The binding site on this bacterial NUDIX hydrolase poses an awkward chemical problem: it is built mostly from loops, and it mixes acidic and basic side chains with exposed backbone and only a few hydrophobic groups. A binder has to replace the water around these polar groups with suitable partners. The structures and binding changes described here all came from a model's predictions, not from measurement.

The target sequence was: MTHWSERFRAIVSVYLILLNDQGDVLLLRRSNTGYKDGELGLPAGHVDGEEELMQAMQREAQEEVGIDLDPADLSLAHVMHRYCGDHERLDFFFTARKWSGEPSNCERDKCSELIWAPMDQLPEDVIDYYRQAFEKIREGEVYSAFDWADKIR

The starting design, a 69-residue minibinder, was: QPPLSHDEAVAKSLAIHQEAKANGDINGVSKIMELAKAHRVKDYAAVIEEVKKLDPSFAEAHENYLRAQ

The predicted pose of the binder on its target:
């Protein structure tokens, strides 16, 4: 009998697409993290276990940008199965148009700036799988795979 | 990018790690993963495990990379 701890595991992460009244998305510039530093990303983080996805999204939003989200105001926009070479990820992207508080940089040692950018005119230094997620969301696609081409071909 | 053999990927990855370590550069593992992707390395996990055997300090660097994402 195969114990559950011996089955394949993927890392589950949540990503926040926070949209203001102008339709701009909040982006965070990574700094001193060891991963894609200097590129733009979203408020995001790993699911810690025994934590529902909406709860993880609330926690990460509070920790990184200091806002309070009601789970009722989160909408699942996209799920990405990402091949990372040495592991796989399931990335859950949520949109929110309503929140409490003013976004601010709550992790200055790992984030150098917050910017608002038009979702249809993203800066060129947005992380590549985020750019794919935004494109797929605009096209109405609920799911995409990222970097699987080399495994299939 | 032309494919790298396993041994070539290991050698290049080890060199990148050791240079990053010498310079205090926390982006070494990220550079290794980008190299593996660009050169269509078939088994990243095997390369990573070999680099850990050759330089045990790579284990912590790899763990930090996974946490940073």
């Amino acid at each position: 009998m195969t114990h559950w701890s011996e089955r394949f595991r993927a890392i589950v992460s949540v990503y926040l697409i926070l949209l203001n009244d102008q339709g701009d998305v909040l982006l965070l510039r990574r700094s001193n993290t060891g991963y894609k530093d200097g590129e733009l990303g979203l408020p995001a983080g790993h699911v810690d276990g025994e934590e529902e996805l909406m709860q993880a999204m609330q926690r990460e939003a509070q920790e990184e940008v200091g806002i309070d989200l009601d789970p009722a105001d989160l909408s699942l926009a996209h799920v990405m199965h990402r091949y990372c070479g040495d592991h796989e990820r399931l990335d859950f992207f949520f949109t929110a148009r309503k929140w409490s508080g003013e976004p601010s940089n709550c992790e200055r040692d790992k984030c150098s700036e917050l910017i608002w950018a038009p979702m249809d005119q993203l800066p060129e230094d947005v992380i590549d799988y985020y750019r794919q997620a935004f494109e797929k969301i605009r096209e109405g696609e609920v799911y995409s795979a990222f970097d699987w081409a080399d495994k299939i071909r | 990018q032309p494919p790298l053999s396993h041994d070539e990927a290991v050698a290049k990855s080890l060199a990148i790690h050791q240079e990053a370590k010498a310079n205090g550069d926390i982006n070494g593992v990220s550079k290794i993963m980008e190299l593996a992707k660009a050169h269509r390395v078939k088994d990243y996990a095997a390369v990573i495990e070999e680099v850990k055997k050759l330089d045990p300090s790579f284990a912590e660097a790899h763990e930090n990379y996974l946490r940073a994402q």

The binder's Ile26 and Asn27 lay against the target loop around Gly34, while its Met33, Tyr44, Ile48 and His62 surrounded the target's Asp86. Its C-terminal residues met the target's Arg30, Tyr35, His46, His87 and Arg89. Each mutant was made from, and compared with, the best design so far, called the incumbent. All substitutions were in the binder.

The first mutant was Asn27Met/Tyr44Trp/Arg67Ile. Asn27 had rested on the target's Gly34, Tyr44 on Gly85 and Asp86, and Arg67 had only grazed His46. The combination was predicted to be tolerated, without a gain, and was not kept. Met27 reached the target's Asp37 as well as Gly34, while Trp44 lost Gly85, so small gains and losses may have cancelled.

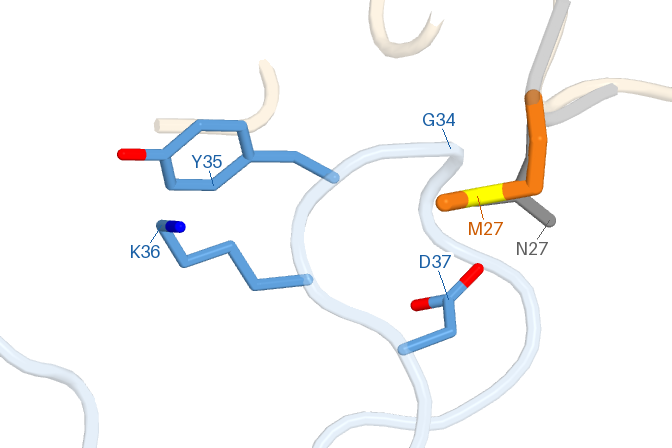
Asn27Met beside the target's Gly34, Tyr35, Lys36 and Asp37, with the old side chain gray, the new one orange and target residues blue. In every panel, a dashed line is a polar contact in that particular model; the discussion ignores those that don't recur across predictions.

Ile26Gln replaced a loop residue that lay across the target's Asn32, Thr33 and Gly34. This mutant was predicted to bind worse. Gln26 hydrogen-bonded to Asn32 but left the other two, and the binder's Tyr44 slipped off Gly85. An exposed hydrogen bond was probably poor compensation for the broader cover of a branched hydrophobic side chain.

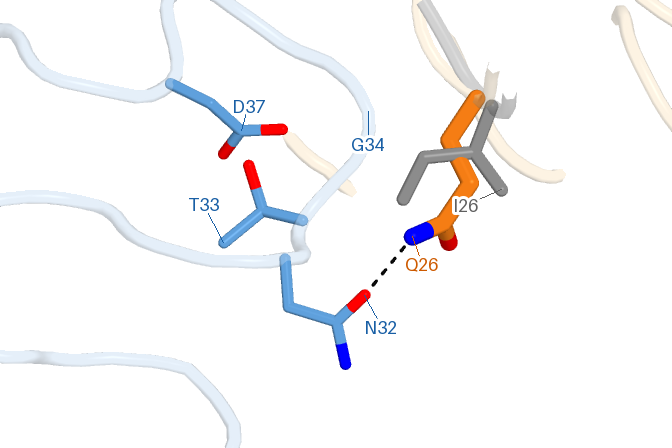
Ile26Gln with the target's Asn32, Thr33, Gly34 and Asp37.

Ile26Thr/Lys37Glu/Gln69His changed that same loop residue, a lysine salt-bridged to the target's Asp147, and the terminal glutamine, which engaged Tyr35, His46 and Arg89. It ranked far lower, and the binder could not be placed reliably. Putting an acid opposite Asp147 was a plausible cause, but the three effects could not be separated.

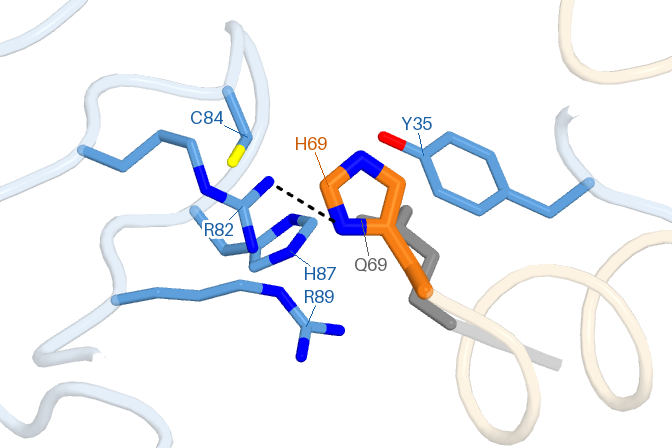
Gln69His with the target's Tyr35, Arg82, Cys84, His87 and Arg89.

In Lys42Arg/Leu66Phe/Gln69Ile, the original lysine had no lasting contact, Leu66 touched the target's His87 and bonded to Arg89 through backbone, and Gln69 also hydrogen-bonded to Arg89. A much weaker binder was expected, again without a trustworthy binding mode. Isoleucine cannot form side-chain hydrogen bonds, and phenylalanine may have crowded the site.

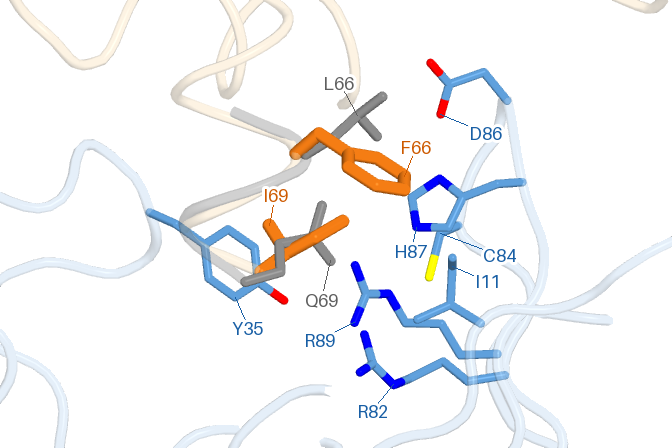
Gln69Ile and Leu66Phe with the target's Ile11, Tyr35, His87, Arg89 and neighbors.

Glu34Arg/Arg67Gln/Gln69Tyr altered the terminal glutamine along with two residues that just brushed the target's Lys36 and His46, respectively. It ranked lower, and its placement was uncertain. All three mutants with a ring or hydrophobic group at position 69 had now lost ground, though always alongside other substitutions.

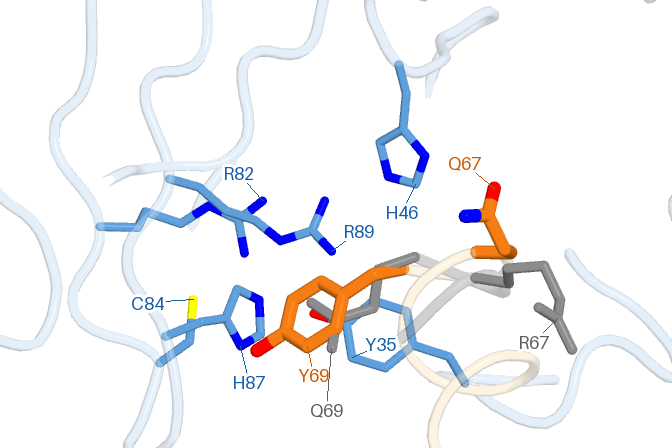
Gln69Tyr and Arg67Gln with the target's Tyr35, His46, Arg82, Cys84, His87 and Arg89.

Ser30Glu lengthened a residue in the second helix that scarcely reached the target's Gly34 and Lys36. It was predicted to bind better and became the incumbent. Glu30 lay against Tyr35 and hydrogen-bonded to the backbone of Lys36, although the binder's Asn27 left Gly34. The likely benefit was a side chain long enough both to rest on the tyrosine and to offer a carboxylate to the loop backbone.

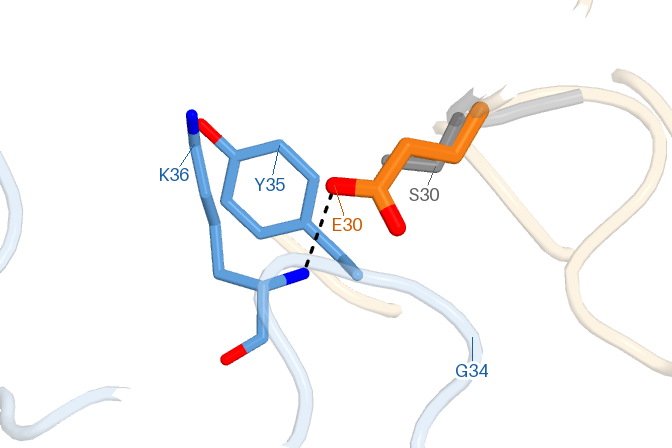
Ser30Glu with the target's Gly34, Tyr35 and Lys36.

Met33Tyr/Tyr44Met exchanged two side chains that both touched the target's Asp86, with Tyr44 also covering Gly85. The swap was predicted to be advantageous and was carried forward. Tyr33 added a hydrogen bond to Asp86, Met44 preserved the old contacts, and the binder's Ala45 closed in on the aspartate. A better-placed hydroxyl and a flexible neighbor may have suited this loop, but neither substitution was tested alone.

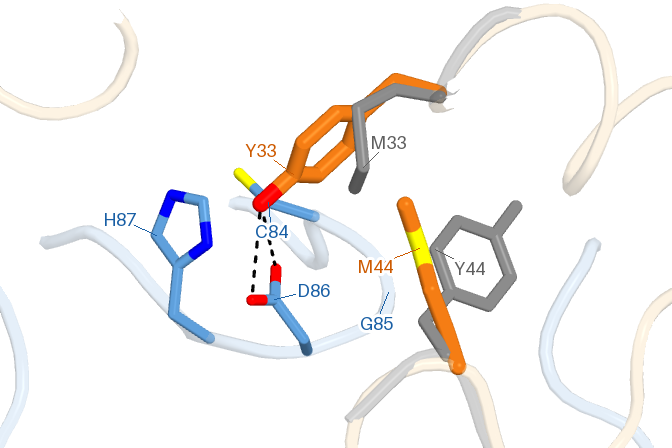
Tyr44Met and Met33Tyr with the target's Cys84, Gly85, Asp86 and His87.

Arg67Asp reversed the charge of a residue at the fringe of the target's His46. The ranking was essentially unchanged, and arginine stayed. Asp67 was just as marginal a contact, suggesting that this side chain mattered little.

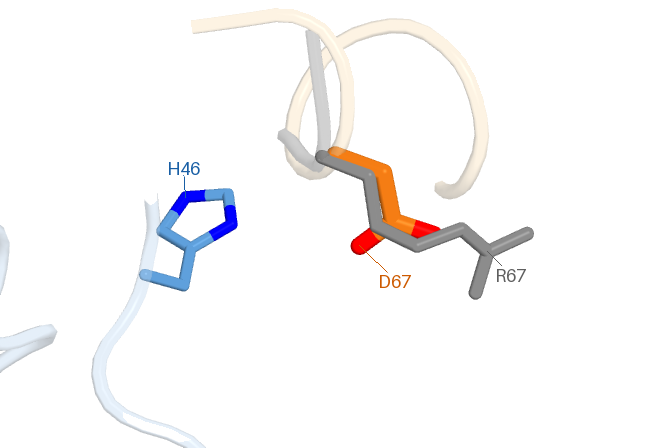
Arg67Asp with the target's His46.

His62Tyr replaced a hydrogen-bond partner of the target's Asp86. It was predicted to be tolerated but brought no advantage, so it was set aside. Tyr62 made the same bond, and either ring apparently served. Elsewhere, the binder's Arg40 met Arg153 and its Leu66 left His87.

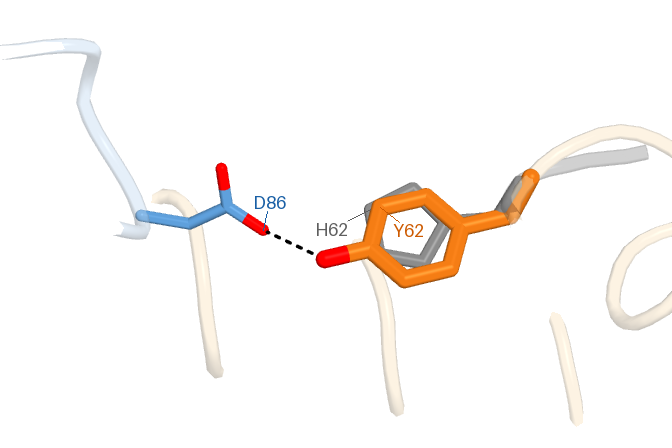
His62Tyr with the target's Asp86.

Glu30Gln/Arg40Gln/Leu66Tyr changed the glutamate on the target's Tyr35 and Lys36, an arginine barely reaching Ile152, and the leucine beside His87 and Arg89. The mutant was expected to be a weaker binder. Gln30 kept Tyr35 but lost the backbone hydrogen bond, Gln40 made no steady contact, and Tyr66 traded the leucine's partners for Ile11. Either lost hydrogen bond could have contributed.

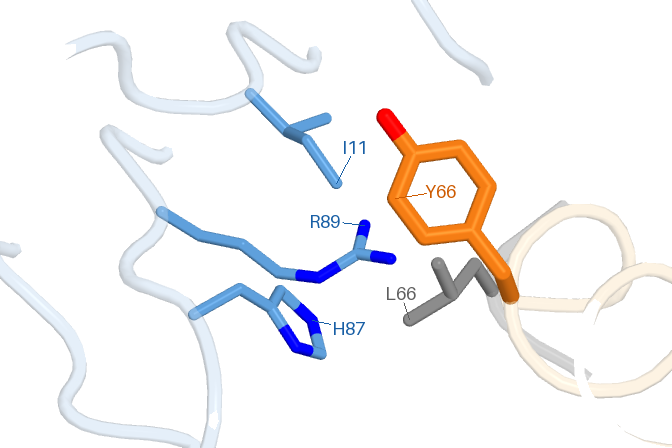
Leu66Tyr with the target's Ile11, His87 and Arg89.

Glu30Lys reversed the charge on the residue holding the target's Tyr35 and Lys36. It was predicted to bind far worse. Lys30 lost both contacts and only skimmed Gly34. Its ammonium group cannot accept a hydrogen bond and may have been repelled by Lys36.

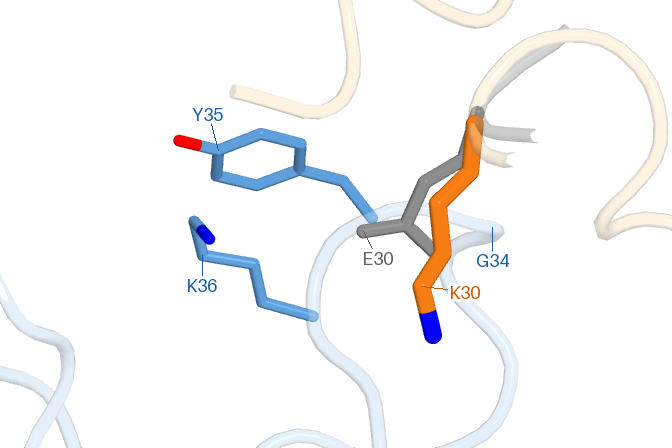
Glu30Lys with the target's Gly34, Tyr35 and Lys36.

Before Tyr33Asn/Lys42Leu/Ala68Val, the tyrosine both covered and hydrogen-bonded to the target's Asp86, the lysine grazed Ile152, and the alanine bonded to Arg30 through backbone. The set was predicted to be severely damaging. Asn33 kept the hydrogen bond without the packing, while the binder's Ala45 left Asp86 and its Gln69 lost the bond to Arg89. New contacts, including Leu42 with Lys151 and Val68 with Thr33, did not compensate. Looser enclosure of Asp86 was one possible cause.

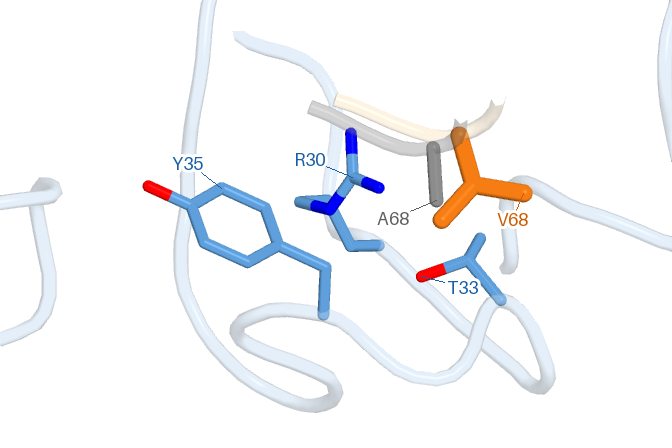
Ala68Val with the target's Arg30, Thr33 and Tyr35.

Ala68Glu/Gln69Asp placed acids at the C-terminus, where alanine had met the target's Arg30 and glutamine its Tyr35 and Arg89. This ranked about level with the incumbent and was not adopted. Yet Glu68 formed salt bridges with Arg30 and Lys110, and Asp69 with Arg82 and Arg89, while also hydrogen-bonding to Tyr35 and Tyr129. The contacts did not explain the flat result, though the cost of stripping water from the charges may have offset the pairing.

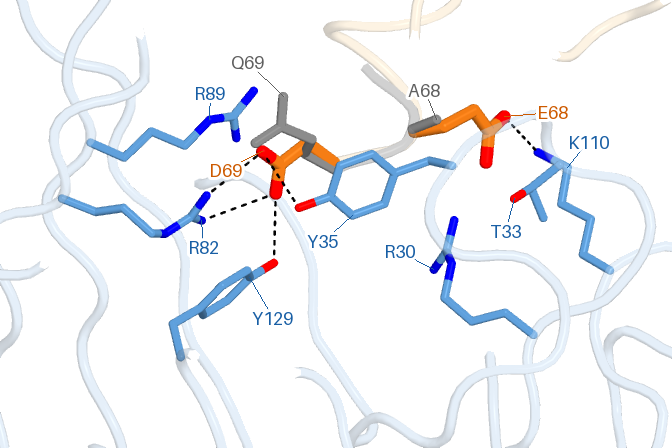
Gln69Asp and Ala68Glu with the target's Arg30, Arg82, Arg89, Lys110 and neighbors.

Ile26Ser/Glu30Asp/Arg67Ala shortened both residues gripping the target loop from Asn32 to Lys36, plus the arginine near His46. It ranked lower. Ser26 gave up its packing for a hydrogen bond to Asp37, Asp30 kept the Lys36 backbone bond but missed Tyr35, and Ala67 remained peripheral. As with Ile26Gln, polar contacts seemed unable to replace close packing on this loop.

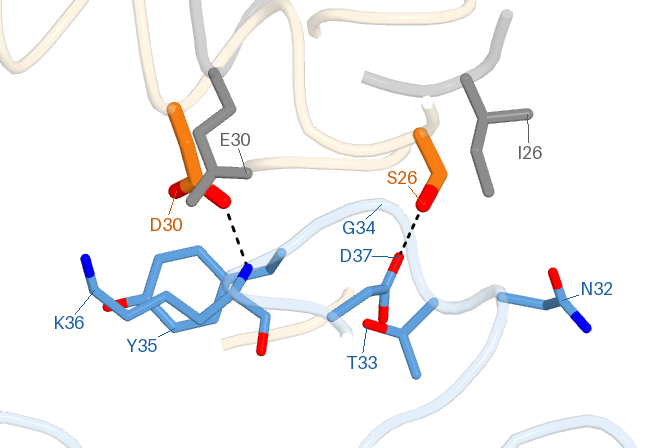
Ile26Ser and Glu30Asp with the target loop from Asn32 to Asp37.

Ile48Met/His62Tyr/Gln69Ser changed two neighbors of the target's Asp86 and the glutamine on Tyr35 and Arg89. It was expected to be a stronger binder and became the incumbent. Met48 hardly touched Asp86, while Tyr62 kept its hydrogen bond. Ser69 retained Tyr35 and the Arg89 bond and made backbone-mediated bonds to His46 and Arg89. The binder's Ala68 gained Thr33 as its Leu66 released His87 and Arg89. Since His62Tyr alone had been neutral, a smaller terminal residue seating more closely was a reasonable explanation, though Met48 or the combination could have been responsible.

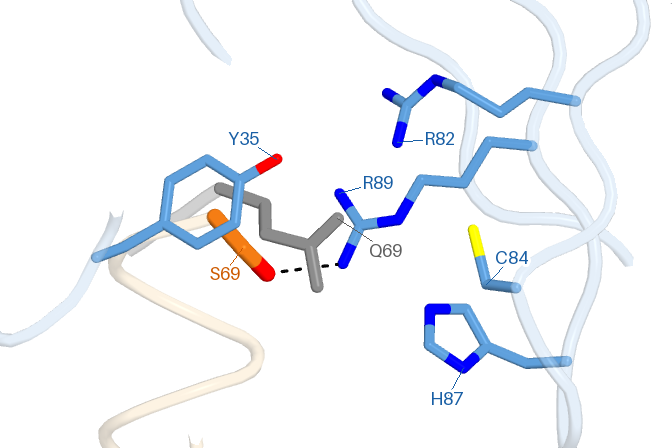
Gln69Ser with the target's Tyr35, Arg82, Cys84, His87 and Arg89.

Glu30Leu put a hydrophobic side chain in place of the glutamate that touched the target's Tyr35 and bonded to Lys36. It was predicted to bind worse. Leu30 still rested on Tyr35 but could not make the hydrogen bond, and the binder's Lys37 lost its packing on Asp150. Packing alone appeared insufficient here.

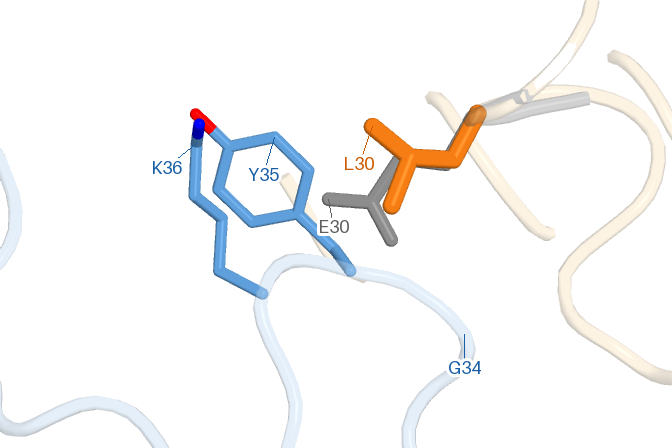
Glu30Leu with the target's Gly34, Tyr35 and Lys36.

The best design therefore carried Ser30Glu/Met33Tyr/Tyr44Met/Ile48Met/His62Tyr/Gln69Ser. It ranked far above the start, with a confidently predicted interface.

Its sequence was: QPPLSHDEAVAKSLAIHQEAKANGDINGVEKIYELAKAHRVKDMAAVMEEVKKLDPSFAEAYENYLRAS

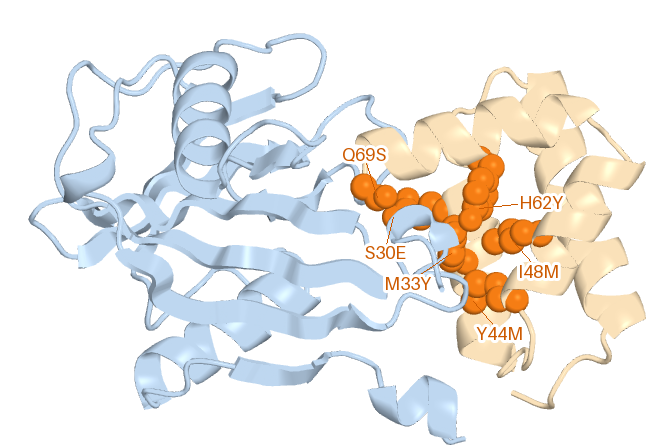
The final complex, with the target pale blue, the binder pale orange and the side chains that differ from the start as orange spheres.

The predictions favored a binder that combined packing with hydrogen bonds at three parts of the target. On the loop from Asn32 to Lys36, the clearest preferences were for isoleucine at binder position 26 and glutamate at 30, which reached both Tyr35 and the Lys36 backbone. Around the target's Asp86, they favored Tyr33 together with Met44, and either histidine or tyrosine as a hydrogen-bond partner at 62. Near the target's Tyr35 and Arg89, they leaned toward a small polar residue at 69, with the binder's Tyr65 also on Tyr35 and the backbone of its Ala68 bonded to Arg30. The binder's Lys37 paired with Asp147 and Asp150, while position 67 appeared permissive.

The predictions argued against glutamine at 26 and against leucine or, above all, lysine at 30. With less certainty, because the evidence came from combined substitutions, they disfavored small polar residues at 26 or 33, an acid at 37, aromatics at 66, and rings or hydrophobic side chains at 69. Extra salt bridges at the C-terminus brought no predicted gain.